The target was riboflavin kinase from Endopterygota, possibly a single domain of it.

Target sequence: MGSKILPCFVSGTIIKGFGRGSKALGIPTANLPESVIDALPKDLSTGIYYGWASLHGKVYKMVVSIGWNPYYKNEKKSMEVHLLHKFQRDLYGEELKIIIGGYIRPEKDFSSLDELITEIKNDIVIAERQLEEPVVNKLKNDDFLMINKAYP

Starting nanobody binder, numbered sequentially along the chain: QVQLQESGGGLVQPGGSLRLSCAASGRIRTGTAEGWFRQAPGKGREFVASIKLVSGYTDYTDSVKGRFTISRDNAKNTMYLQMNNLKPEDTATYYCARSEILGPTFRVADYYHWGQGTQVTVSS

A model of the two together, with the target as the first chain:
């Protein structure tokens, strides 16, 4: 049988690009090494997803965007993690663990930044709601996110 | 079809200022970033500064921090690079570029749409 694609568990060290976010959104982004992206299931589609993320054992809601590298279409993905929390400092160099729990929508192209921001705000509303559903909500307590406490 | 056009380059004395503009058109998506890169004679293109359109996250190469400021006028689809306290080593052709790849914004290889470049020359 094929493996269930979701939930999907990945972790890696945050590399340059994690910020506090703009005034308009205030949502920081986390960039992860290519090795993490390469470890995603090959049949995981591009799109916008919701899930849980942890830093130092503290768990946050997240939205993750998964897309294609335009030179390696259908072969190499790219991703960007948006933590639904405001941080007072940059967090690059720290380990981020994420559980991708559900799908929101396909990628879209937009003709204006205002339209794009509106869609992202809607994605956040969807993520916050869906992460309260029992099956996905239980994942916030998964041992994977408690990394400093659970070593194989 | 993404199109980019730089303007605002010129000759300036050390310590002077210039403001580069990059008019952009075409589609955008969640991961869209715009950046400034520069190329001195005999060298490859190097990262100068970038801005993520959605988050507003900015990044700079170390040698320009505190002197250069990237900004964007979203209504005009125009990115700017304000360059203050210019030095001879800032002499280069400056390119604006756009990336559609999610993730970091400092890698030349992740930018697939480029302007034609504008010359900045800093000499006494």
């Amino acid at each position: 049988m094929g493996s269930k694609i979701l939930p999907c568990f990945v972790s890696g060290t945050i590399i340059k690009g994690f910020g506090r976010g703009s005034k308009a959104l205030g949502i920081p982004t986390a960039n992860l090494p290519e090795s993490v992206i390469d470890a995603l299931p090959k049949d995981l589609s591009t799109g916008i997803y919701y899930g849980w993320a942890s830093l130092h054992g503290k768990v946050y809601k997240m939205v993750v965007s998964i897309g294609w590298n335009p030179y390696y279409k259908n072969e190499k993905k790219s991703m960007e993690v948006h933590l639904l929390h405001k941080f007072q400092r940059d967090l690059y160099g720290e380990e981020l663990k994420i559980i991708i729990g559900g799908y929101i929508r396909p990628e879209k192209d937009f003709s204006s930044l205002d339209e794009l921001i509106t869609e992202i705000k809607n994605d956040i509303v969807i993520a916050e709601r869906q992460l309260e559903e029992p099956v996905v909500n239980k994942l916030k307590n998964d041992d994977f996110l408690m990394i400093n406490k659970a070593y194989p | 079809q993404v199109q980019l056009q730089e303007s605002g380059g010129g000759l300036v004395q050390p310590g002077g200022s210039l403001r580069l503009s990059c008019a952009a058109s075409g589609r955008i998506r969640t991961g869209t970033a715009e950046g400034w890169f520069r190329q001195a004679p005999g060298k490859g293109r190097e990262f100068v500064a970038s801005i993520k359109l959605v988050s507003g996250y900015t990044d700079y190469t170390d040698s320009v921090k505190g002197r250069f400021t990237i900004s964007r006028d979203n209504a005009k689809n125009t990115m700017y690079l304000q360059m203050n306290n210019l030095k001879p080593e800032d002499t280069a052709t400056y390119y604006c570029a756009r990336s559609e790849i999610l993730g970091p914004t400092f890698r030349v290889a992740d930018y697939y749409h480029w302007g034609q470049g504008t010359q900045v020359t800093v000499s006494s």

All structures and changes in binding described here were predicted, not measured.

## Round 1: Ile101→Tyr

Ile101, in the binder's CDR3 loop, rested against target Asn69 and Pro70. The variant's predicted affinity was higher than the starting design's, and it became the baseline. Tyrosine kept both contacts and added target Ser78, so its larger ring probably covered this patch better.

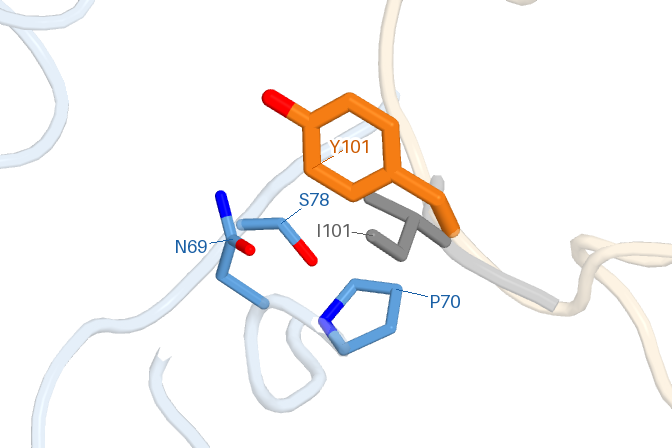
Ile101→Tyr, with the old side chain gray, the new one orange, and target Asn69, Pro70 and Ser78 blue. These views use one predicted model apiece and draw its polar contacts as dashes; the text counts only contacts that most of the models share.

## Round 2: Arg27→Asn + Lys52→Arg

In CDR1, Arg27 touched target Asp109 and Phe110, while CDR2's Lys52 formed a salt bridge with target Glu80. The mutant was expected to bind far less avidly than the baseline. Asn27 kept its neighbors, but Arg52 only grazed Glu80, suggesting that this bridge depended on shape as well as charge.

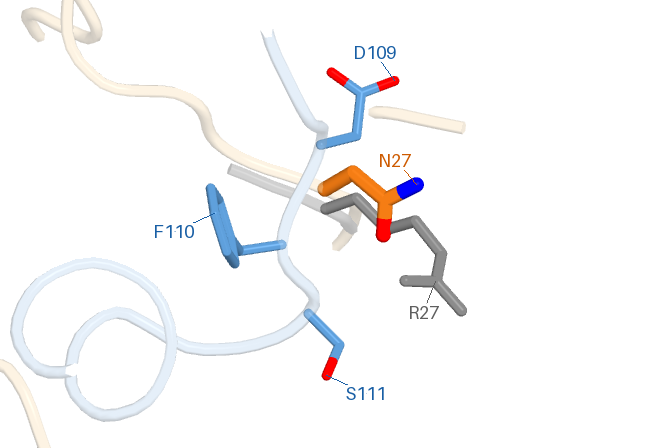
Arg27→Asn beside target Asp109, Phe110 and Ser111.

## Round 3: Ile28→Lys + Pro104→Ala

Ile28 nestled among target Phe110, Ser112, Leu113 and Leu116, and Pro104 met target Ile15 and Asn31. With these edits, predicted affinity fell sharply. No reliable binding arrangement emerged, though placing a charge in that largely hydrophobic patch was a plausible cost.

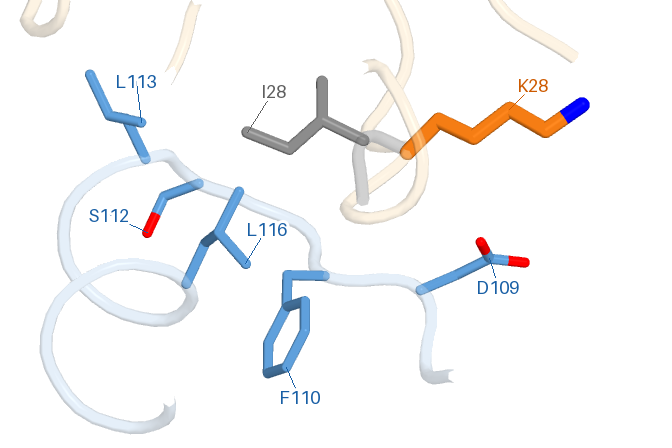
Ile28→Lys overlaid on the earlier pose, near target Phe110, Leu113 and Leu116.

## Round 4: Arg29→His + Tyr101→Leu

Arg29 formed salt bridges with target Glu107 and Asp109, and Tyr101 touched target Asn69, Pro70 and Ser78. Applied to the baseline, the pair strongly disfavored modelled binding. Histidine, usually uncharged, lost both bridges, and leucine lost Ser78. Either could have mattered, despite a new bridge from binder Arg27 to Asp109.

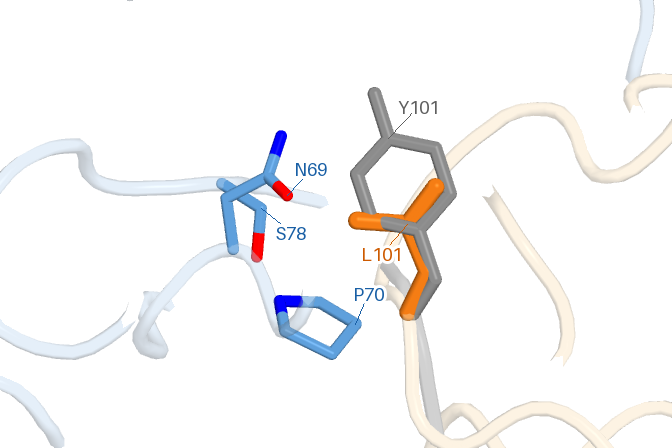
Tyr101→Leu beside target Asn69, Pro70 and Ser78.

## Round 5: Leu53→Asp + Pro104→His

Leu53 only brushed target Leu113, while Pro104 lay against target Ile15 and Asn31. The edits were predicted to make a much looser binder than the baseline. The variant could not be placed confidently, so contacts offered no explanation.

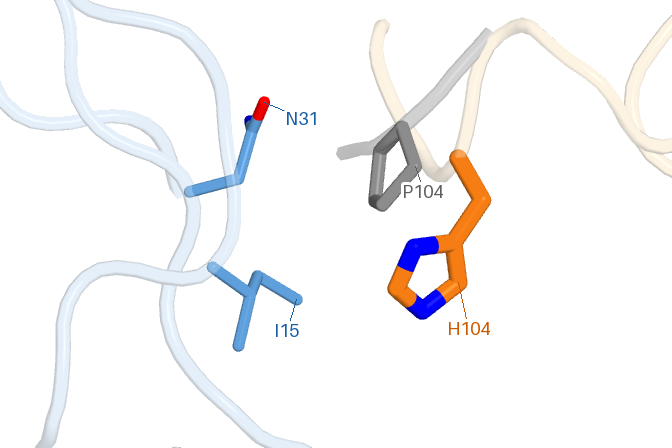
Pro104→His overlaid on the earlier pose, near target Ile15 and Asn31.

## Round 6: Gly103→Thr

Gly103 made only glancing contact with target Asn31. The variant's computed affinity was far lower than the baseline's. Threonine added little, while binder Arg27, Arg29 and Tyr112 lost contacts elsewhere. Glycine may have allowed a loop shape that a branched residue could not adopt.

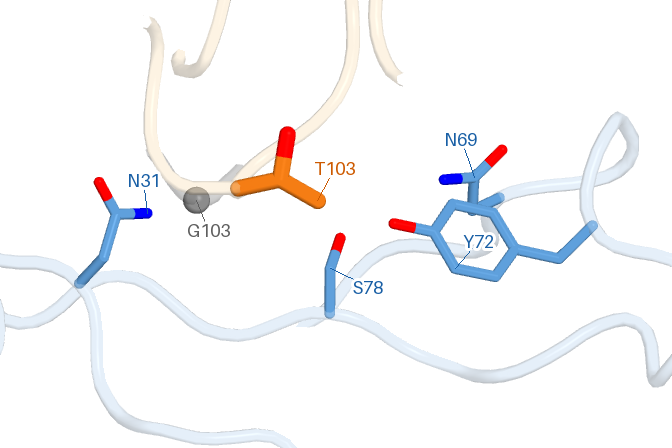
Gly103→Thr near target Asn31, Asn69 and Ser78.

## Round 7: Ser55→Tyr + Phe106→Thr

Ser55 had a backbone hydrogen bond with target Ser22, and Phe106 leaned on target Lys16. The mutant was expected to bind more avidly, and it became the new baseline.

Tyr55 traded that bond for contact with target Ile27, Thr29 and His82, while binder Tyr57 gained a hydrogen bond to Ile27's backbone. Thr106 had no lasting contact. The added aromatic surface was the likelier benefit, but neither edit was tested alone.

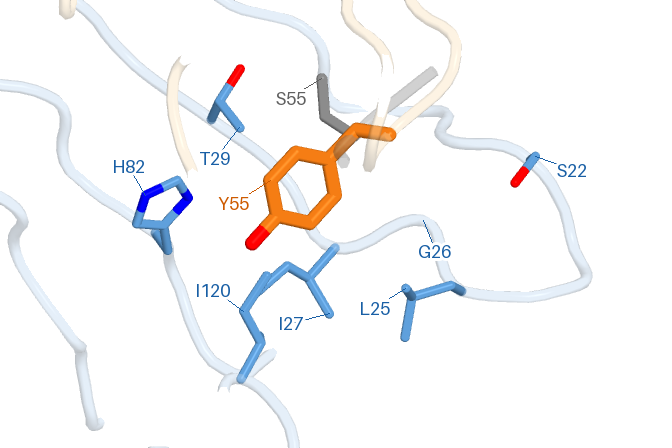
Ser55→Tyr among target Ser22, Ile27, Thr29 and His82.

## Round 8: Tyr57→Asp + Ala109→Glu

Tyr57 touched target Phe18, Gly21 and Thr29 and bonded to the Ile27 backbone, while Ala109 met target Tyr71. With both edits, predicted affinity dropped below the baseline's. Asp57 hydrogen-bonded to Thr29 but lost Gly21 and Ile27, and Glu109 left Tyr71. The losses apparently outweighed the gains.

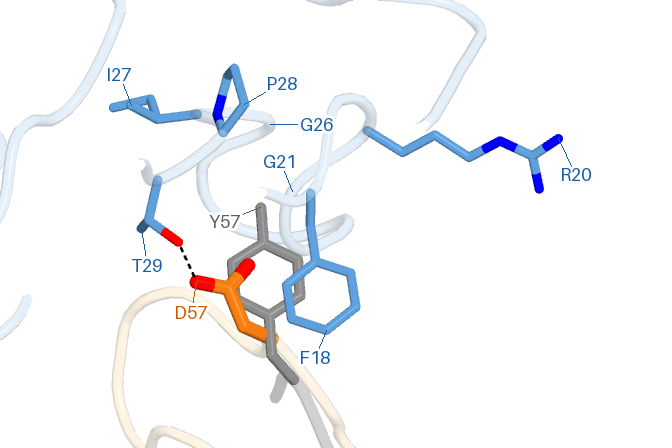
Tyr57→Asp near target Phe18, Gly21, Ile27 and Thr29.

## Round 9: Tyr57→Asp + Leu102→Val

Tyr57 began with the same contacts, and Leu102 sat against target Ser65, Ile66, Ser78, Met79 and Glu80. Applied to the baseline, this pair strongly disfavored predicted binding. Asp57 held only Thr29, while Val102 lost Ile66 and a backbone hydrogen bond with Met79. Valine may have been too short for the site.

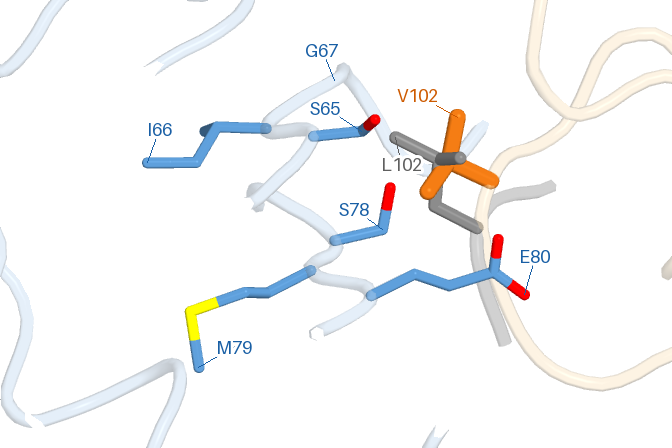
Leu102→Val against target Ser65, Ile66, Met79 and Glu80.

## Round 10: Tyr57→Asp + Thr105→Pro

Tyr57 again started against target Phe18, Gly21 and Thr29, whereas Thr105 had no consistent target contact. The edits were predicted to make a tighter binder, and both entered the baseline.

Asp57 touched Phe18 and hydrogen-bonded to Thr29, although it lay near the target's similarly charged Glu80. Binder Thr58 and Leu102 gained backbone hydrogen bonds to target Lys16 and Asn31, respectively. Pro105 found no steady partner but may have stiffened CDR3 helpfully, since Asp57 had fared worse in its other pairings.

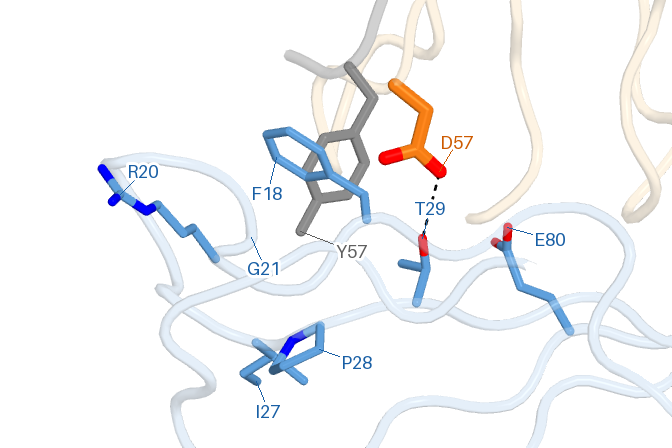
Tyr57→Asp near target Phe18, Thr29 and Glu80.

## Round 11: Asp57→Asn + Thr58→Asp

Asp57 contacted target Phe18 and Thr29, and Thr58's backbone bonded to target Lys16. The variant's predicted affinity was similar, and the baseline stayed unchanged. Asn57 replaced the like-charge encounter with target Glu80 by a hydrogen bond, and Asp58 kept the backbone bond. Contacts lost by binder Ile28 and Leu102 may have offset the benefit.

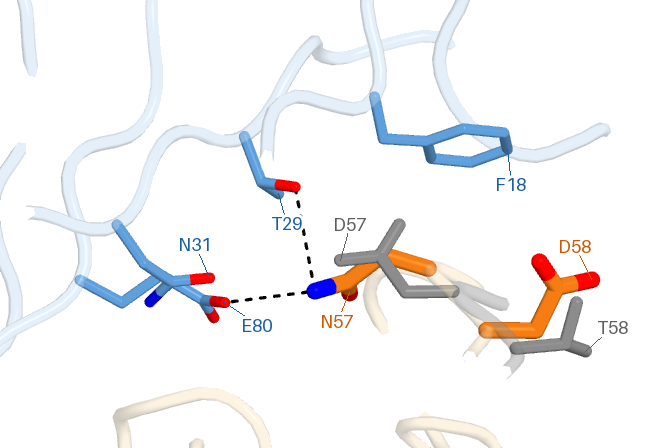
Asp57→Asn + Thr58→Asp near target Phe18, Thr29, Asn31 and Glu80.

## Round 12: Pro104→Asn

Pro104 rested on target Ile15, Lys16 and Asn31. The mutant was expected to bind far less avidly than the baseline. As with the alanine and histidine variants, no dependable complex emerged. This lone edit suggested that proline's ring supplied an important fit or backbone constraint.

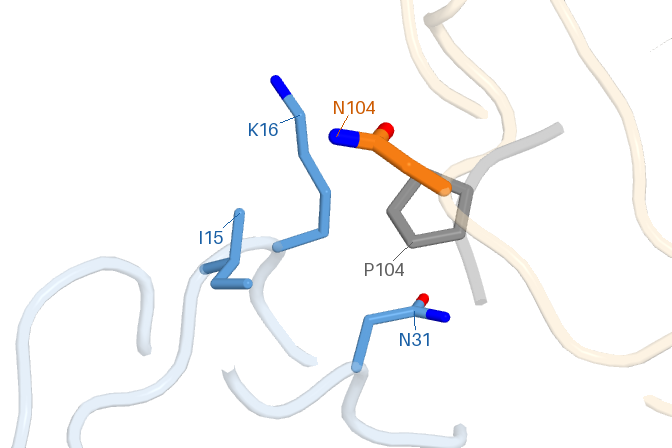
Pro104→Asn beside target Ile15, Lys16 and Asn31.

## Round 13: Ile28→Asp + Asp110→His

Ile28 occupied the patch around target Phe110, Leu113 and Leu116, while binder Asp110 skimmed target Pro70. With these edits, computed affinity plunged. The binding geometry was uncertain, but aspartate, like lysine, probably suited that greasy patch poorly.

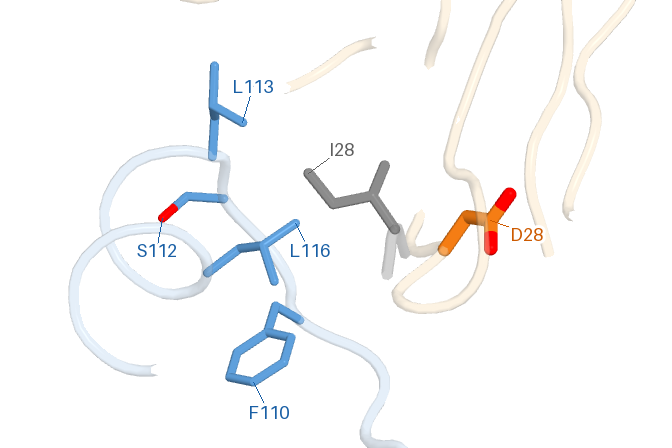
Ile28→Asp overlaid on the earlier pose, near target Phe110, Leu113 and Leu116.

## Round 14: Ile28→Val + Gly103→Lys

Ile28 filled the same patch, and Gly103 lightly touched target Asn31, Ser78 and Met79. Applied to the baseline, the edits strongly disfavored modelled binding. Val28 lost target Ser112 and Leu113, Lys103 made only faint contacts, and binder Tyr101 and Leu102 lost hydrogen bonds to target Glu34 and Asn31. An underfilled patch and a disturbed CDR3 were both plausible causes.

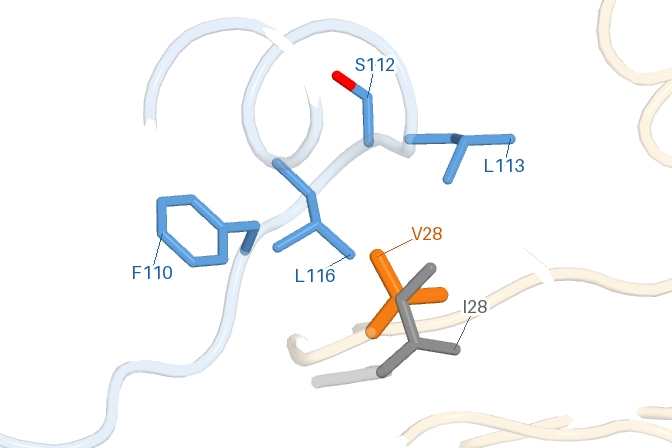
Ile28→Val among target Phe110, Ser112, Leu113 and Leu116.

## Round 15: Leu102→Trp

Leu102 lay across the target strands carrying Ser65, Ile66 and Ser78 through Glu80. The edit was predicted to make a much looser binder than the baseline. Despite its size, tryptophan lost Ile66 and Met79, suggesting that its rigid rings could not settle where leucine had.

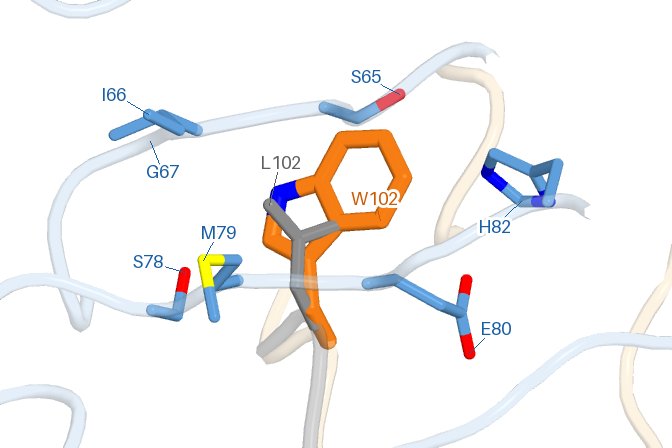
Leu102→Trp against target Ser65, Ile66, Met79 and Glu80.

## Round 16: Arg29→Phe + Gly103→Ala

Arg29 paired with target Glu107 and Asp109, while Gly103 grazed target Asn31, Ser78 and Met79. The variant's predicted affinity was far lower than the baseline's. There was no trustworthy complex to inspect, but removing the charge or restricting the loop could each have hurt.

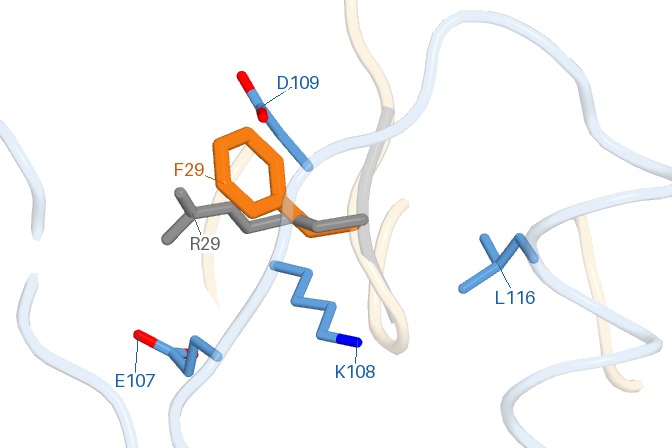
Arg29→Phe near target Glu107, Lys108 and Asp109.

## Round 17: Tyr55→Val + Leu102→Trp

Tyr55 touched target Leu25, Thr29, His82 and Ile120, and Leu102 occupied its site on the target strands. The mutant was expected to bind far less avidly than the baseline. Val55 gained backbone bonding to target Ser22 but kept only Thr29 of its former partners. Trp102 lost target Met79, Glu80 and the bond to Asn31, again suggesting a poor fit.

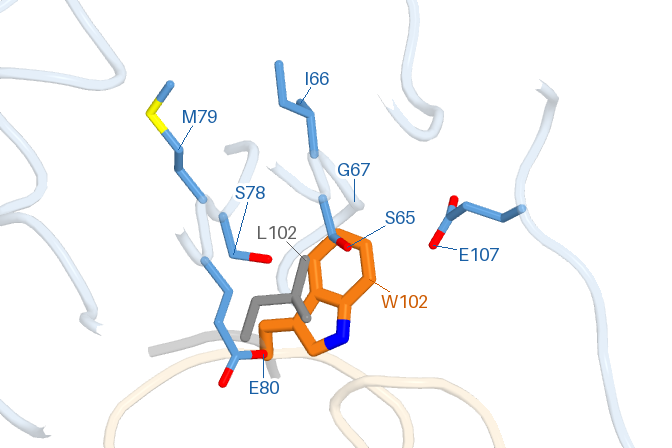
Leu102→Trp near target Ile66, Gly67, Ser78 and Glu107.

## What the predictions favored

The best design came from round 10 and carried Ser55→Tyr + Tyr57→Asp + Ile101→Tyr + Thr105→Pro + Phe106→Thr. It was predicted to bind far better than the start, with a confidently modelled interface.

Final sequence: QVQLQESGGGLVQPGGSLRLSCAASGRIRTGTAEGWFRQAPGKGREFVASIKLVYGDTDYTDSVKGRFTISRDNAKNTMYLQMNNLKPEDTATYYCARSEYLGPPTRVADYYHWGQGTQVTVSS

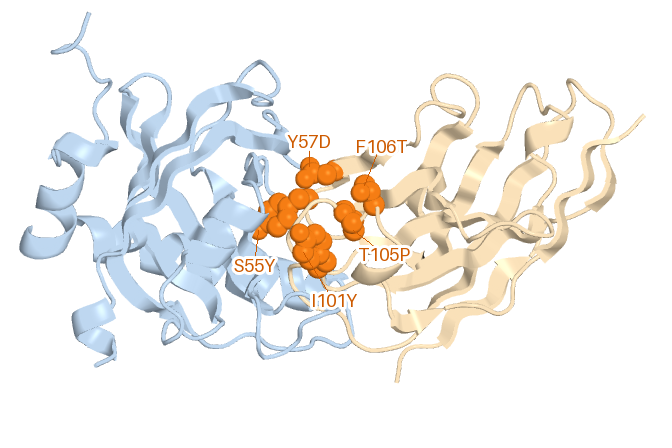
The final complex, with the target pale blue, the binder pale orange and side chains changed from the start as orange spheres.

The clearest preferences, supported by single edits, lay in CDR3. The predictions favored tyrosine at 101 against target Asn69, Pro70 and Ser78, medium-sized hydrophobic leucine at 102 against the strands, glycine at 103 and proline at 104.

Paired edits gave less direct support for hydrophobic Ile28 beside target Phe110 and Leu116, positive Arg29 facing target Glu107 and Asp109, Lys52 facing target Glu80, and aromatic Tyr55 near target His82. With Pro105 present, binder position 57 accepted aspartate or asparagine hydrogen-bonded to target Thr29.

The predictions argued against putting a charge at binder position 28, giving up the salt bridges at 29 and 52, shrinking or enlarging Leu102, and replacing Gly103 or Pro104.